The target is an archaeal protein containing a helix-turn-helix (HTH) domain. The site lay mainly along a helix near its N-terminus and the adjoining loops, and the binder was a 91-residue helical miniprotein. Every structure and binding effect described here was predicted by computation, not measured.

Target: MRTKQHKDMKKLVENMLSGSIPENAMIFLNADDIPEVFTKQRLALIRKIHEGHPESIQALADALGRKKQAVHRDLKLLLGHNVVGLEKKGREVVPTVTKEYIYVPLMT

Starting binder: SNENSILGPDPGIEKLSPELQKFLRRMRRAIEKQLRKSHDKKKLIAVMTKYLKEYERIAEGLSNPDADLALFLVAKMIAEGLEYVSEANRQ

At the start, the binder's second and third helices lay against target Met9, Val13, Met16 and Leu17, with polar contacts to target Arg2, His6, Lys10 and Glu23. This design was the first running best.

## Round 1

L71Y, A75I and I78V were strongly disfavored by the calculation. These third-helix positions had touched target His6, Met9, Lys10, Met16, Leu17 and Phe28. The variant had no reliable pose, perhaps because the larger residues at 71 and 75 crowded the interface.

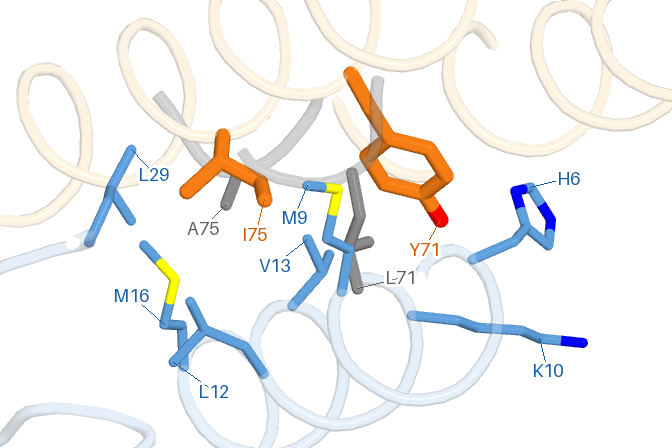
A75I and L71Y near target His6, Met9 and Val13, with old side chains gray, new ones orange and target residues blue. Only one of the repeated predictions is pictured each time, with dashes for its possible hydrogen bonds; the text follows the consensus of the predictions, so the two can differ.

## Round 2

The predicted effect of M48L, L52F and M77Q was positive. Binder Leu52 had touched only target Val13, whereas Phe52 also reached Lys10, Glu14 and Leu17, suggesting that a broad ring covered this helix face better. Binder Leu48 kept the contact with target Leu17, and position 77 remained off the interface. No edit was tested alone, and all three were carried into the new running best.

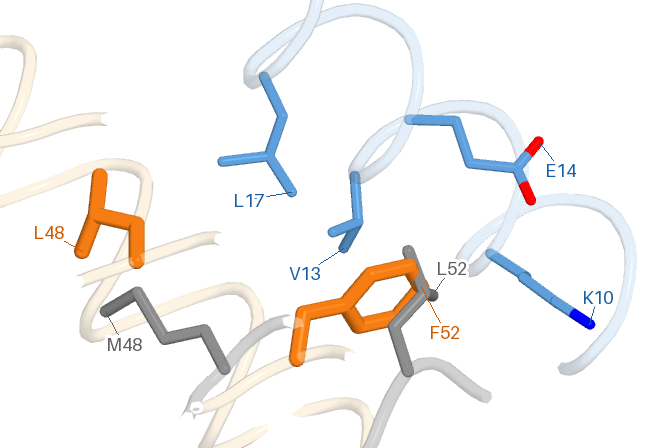
L52F and M48L beside target Lys10, Val13, Glu14 and Leu17.

## Round 3

L35A with S38D was computed to be unfavorable. Neither binder position made lasting contact with the target before or after, so direct contacts did not explain the result.

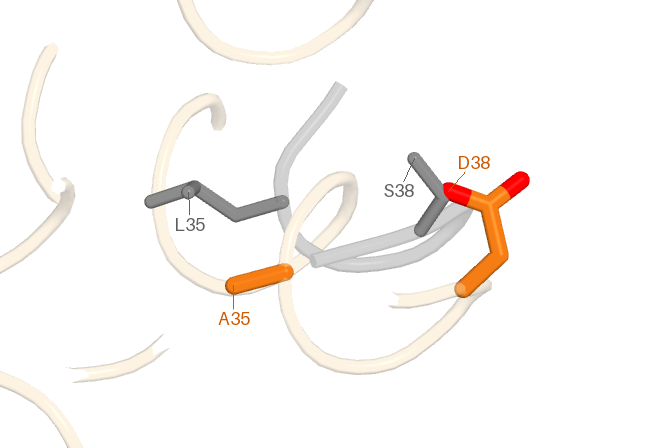
L35A and S38D, with no target residue close enough to draw.

## Round 4

For E56Y, D68K and L71H, the predicted effect was strongly negative. Binder Glu56 had formed a salt bridge with target Lys10, Asp68 had hydrogen-bonded to target His6, and Leu71 had rested against both partners. No dependable pose emerged, plausibly because two acidic groups and a hydrophobic contact were replaced together.

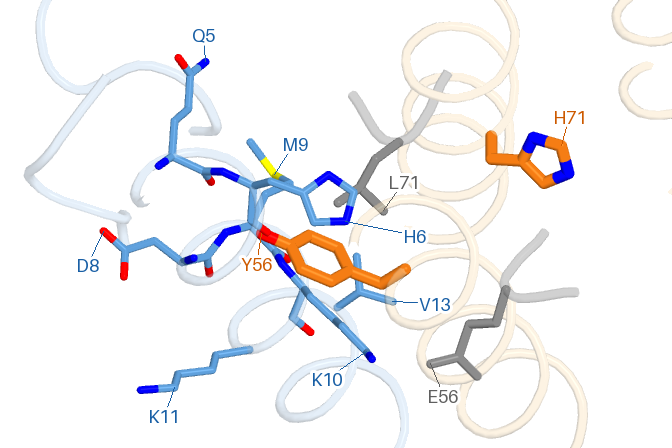
L71H and E56Y near target His6, Met9 and Lys10, laid onto the earlier pose.

## Round 5

N64E, P65E and E83H were computed to be roughly neutral. Binder Asn64 had hydrogen-bonded to target Arg2 and the Met1 backbone, while Glu64 formed a salt bridge with Arg2, possibly an even trade. Binder positions 65 and 83 had little or no target contact either way. The running best stood.

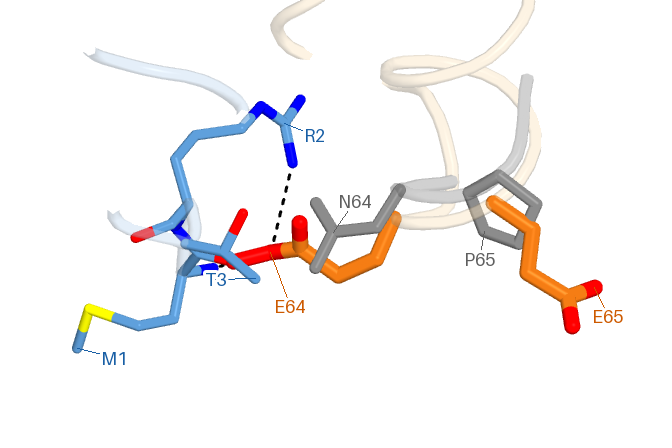
N64E and P65E near target Met1, Arg2 and Thr3.

## Round 6

The calculation strongly disfavored S63R, L71F and L82N. The binder adopted a different pose, with Arg63 against target His6 and Phe71 against target Val13, away from the leucine's former partners. Binder Asn82 hydrogen-bonded to target Lys99, and the old contact with Met16 was gone. Losing the fit of both leucines may have driven the shift.

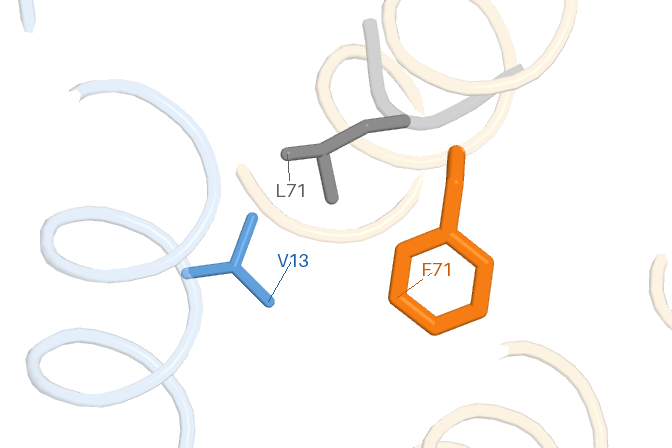
L71F beside target Val13, with the old binder laid onto the new pose.

## Round 7

F52Y, E60D and E83D had a negative predicted effect. Binder Tyr52 gained a hydrogen bond to target Glu14 but lost the contact with Lys10. Binder Asp83 formed a salt bridge with target Lys99, and position 60 still only grazed target Arg2. New polar bonds did not ensure a gain, perhaps because they must repay the cost of shedding water.

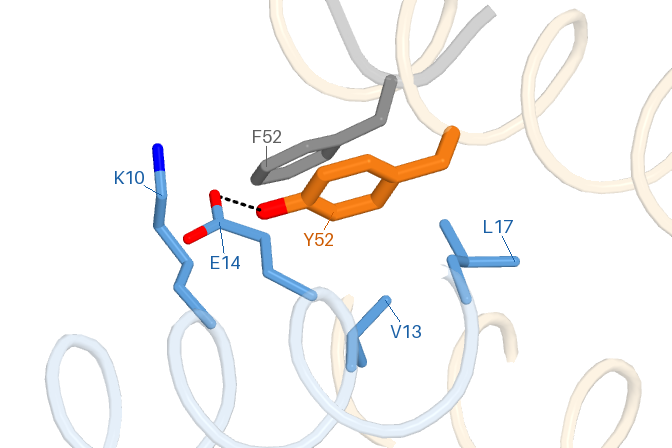
F52Y among target Lys10, Val13, Glu14 and Leu17.

## Round 8

N64Y, D68N and I78W proved highly unfavorable in the calculation. The old residues had hydrogen-bonded to target Met1, Arg2 and His6 and nestled against Met16 and Leu17. The variant could not be placed with confidence, so altered hydrogen bonding could not be separated from added bulk.

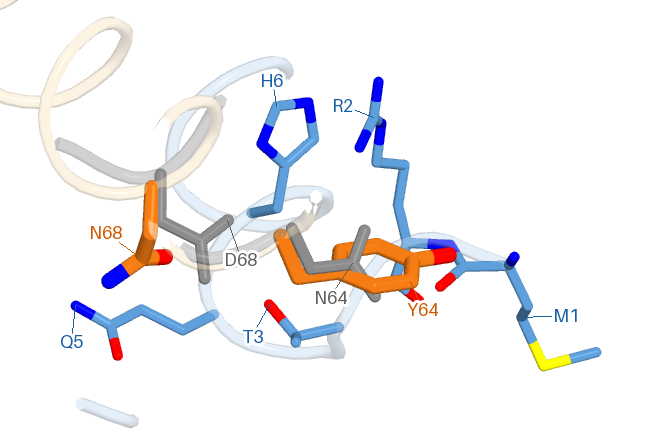
N64Y and D68N near target Met1, Arg2 and His6, laid onto the earlier pose.

## Round 9

D10I and L82M were favored by the calculation. Binder position 10 stayed clear of the target, and Met82 touched target Met16 as the leucine had. Nearby, binder Glu83 and Glu87 gained contacts with target Asn82. The flexible methionine may have let this end of the helix settle, though its role was not isolated. Both edits joined the running best.

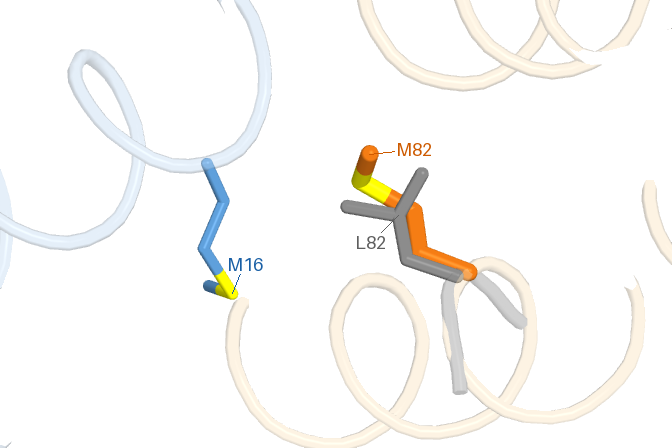
L82M beside target Met16.

## Round 10

The predicted effect of A59Q and R90L was sharply negative, and no trustworthy pose remained. Binder Ala59 had hydrogen-bonded to target Arg2 through its backbone, a close approach that glutamine might obstruct. Binder Arg90 had leaned on target Thr98, so either edit could have mattered.

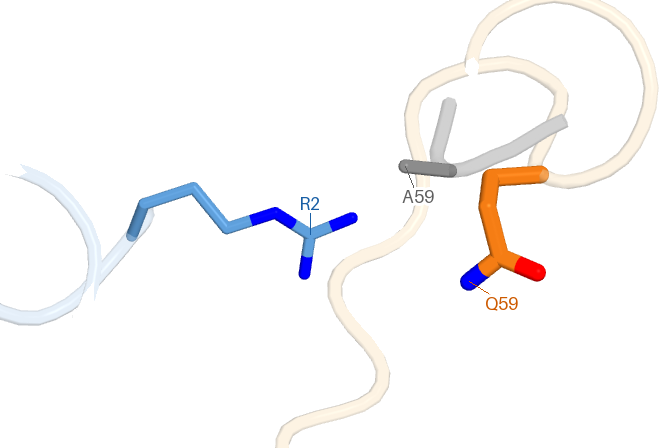
A59Q near target Arg2, laid onto the earlier pose.

## Round 11

L20A, A75S and K76Q were computed to be unfavorable. Binder Ser75 still touched target Met9 and Leu29, and Gln76 still touched Leu29, but binder Ala79 lost target Met16. A hydroxyl may have suited these greasy surroundings poorly. Binder position 20 lay off the interface, though trimming it might have loosened the fold.

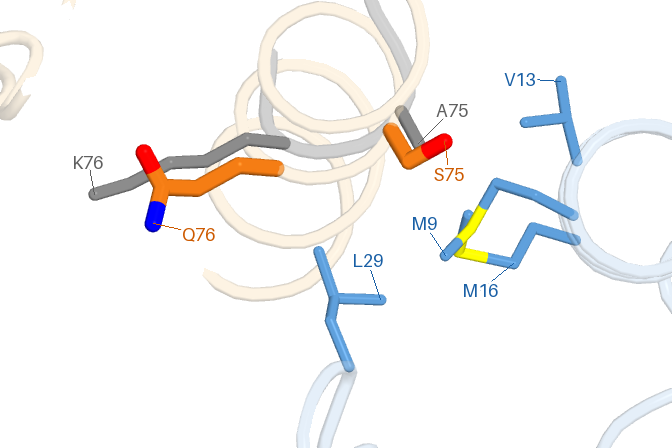
A75S and K76Q near target Met9, Met16 and Leu29.

## Round 12

The calculation disfavored K41R with A75V. Binder Arg41 preserved the salt bridge to target Glu23, while Val75 exchanged target Met9 for Val13. Despite some new contacts, binder Leu71, Ile78 and Ala79 lost target Lys10, Leu17 and Met16, respectively. The branched valine may have nudged the third helix out of place.

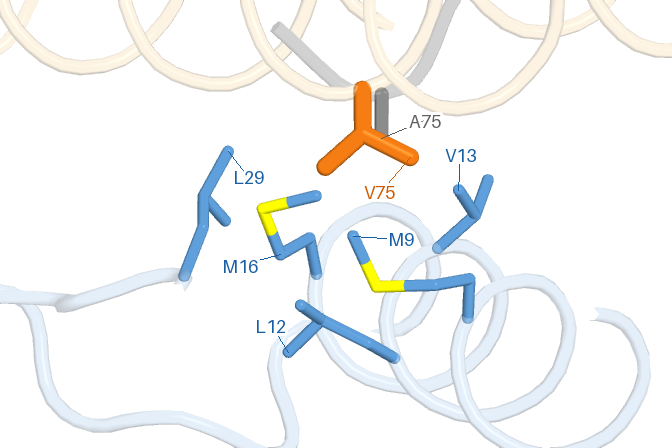
A75V among target Met9, Val13, Met16 and Leu29.

## Round 13

I45K, L62Y and S86D had a large negative predicted effect. Binder Lys45 brought a charge to the edge of target Met16 and Leu17, a possible mismatch. Binder Tyr62 kept the backbone hydrogen bond to target Arg2, and Asp86 sat near the like-charged target Glu23. Contacts from binder Ala79 and Glu87 disappeared.

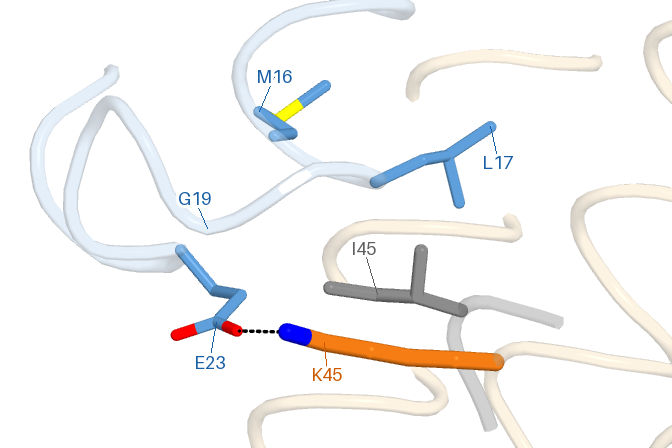
I45K near target Met16, Leu17 and Glu23.

## Round 14

I45R, L48F and N64S were heavily disfavored by the calculation. Binder Arg45 gained a salt bridge with target Glu23 and Phe48 retained target Leu17, but Ser64 kept only the bond to target Arg2, losing Met1. The third helix gave up contacts with target Met16 and Leu29 and met Phe28, a rearrangement that may have outweighed the salt bridge.

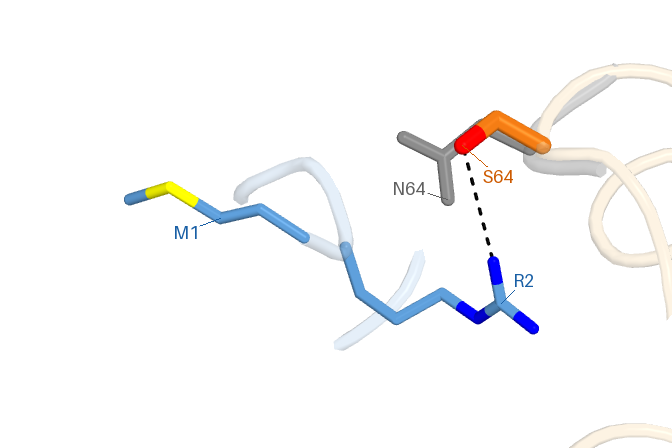
N64S near target Met1 and Arg2, with the old binder laid onto the new pose.

## Round 15

For K76I, I78F and E83Q, the computed outcome was very unfavorable. Binder Phe78 added target Val13 to its partners, but Ile76 lost target Leu29, and Gln83 lost the hydrogen bond to target Asn82 and the salt bridge to Lys99. Wider contact at 78 apparently could not compensate.

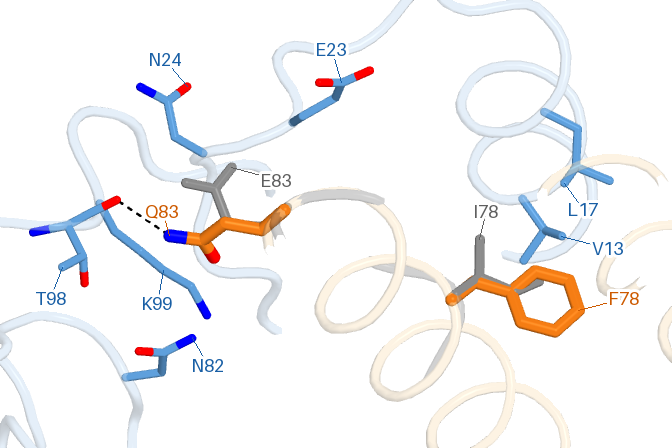
I78F and E83Q near target Val13, Leu17, Asn82 and Lys99, with the old binder laid onto the new pose.

## Round 16

The predicted effect of D68H and S86G was strongly negative. Binder His68 gave up the hydrogen bond to target His6 and instead met Gln5, Met9 and the Met107 backbone, while third-helix contacts with target Met16 and Leu29 were lost. Binder Gly86 still only brushed target Glu23, but glycine may have weakened the helix.

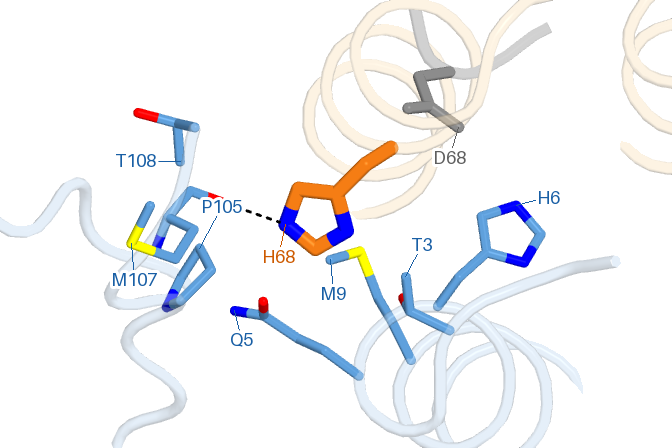
D68H near target Gln5, His6, Met9 and Met107.

## What the predictions favor

The best design came from round 9 and carried D10I, M48L, L52F, M77Q and L82M. It was predicted to be far better than the start, with a confidently modelled interface.

Final binder: SNENSILGPIPGIEKLSPELQKFLRRMRRAIEKQLRKSHDKKKLIAVLTKYFKEYERIAEGLSNPDADLALFLVAKQIAEGMEYVSEANRQ

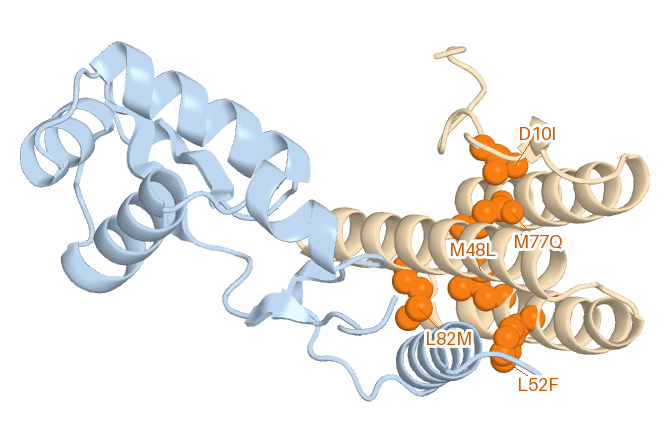
The final complex, with the target pale blue, the binder pale orange and side chains that differ from the start as orange spheres.

Because edits came in groups, preferences at single positions are inferences. The predictions favor a close-fitting hydrophobic center: binder Leu48 and Phe52 over target Val13 and Leu17, Leu71 and a small Ala75 against target Met9, and Ile78, Ala79 and Met82 around target Met16. Binder Phe72 and Lys76 extend this surface onto target Leu29.

At the rim, they favor binder Lys41 opposite target Glu23, Glu56 opposite target Lys10, Asp68 at target His6, and Glu83 at target Asn82 and Lys99. Near target Arg2, they favor a small residue at binder position 59 and asparagine or glutamate at 64.

The changes to avoid, by these predictions, are rings at binder position 71, a positive charge at 45, and replacement of Asp68, Ala75 or Ile78. New hydrogen bonds and salt bridges did not rescue variants in which the third helix lost its seat on target Met16 or Leu29.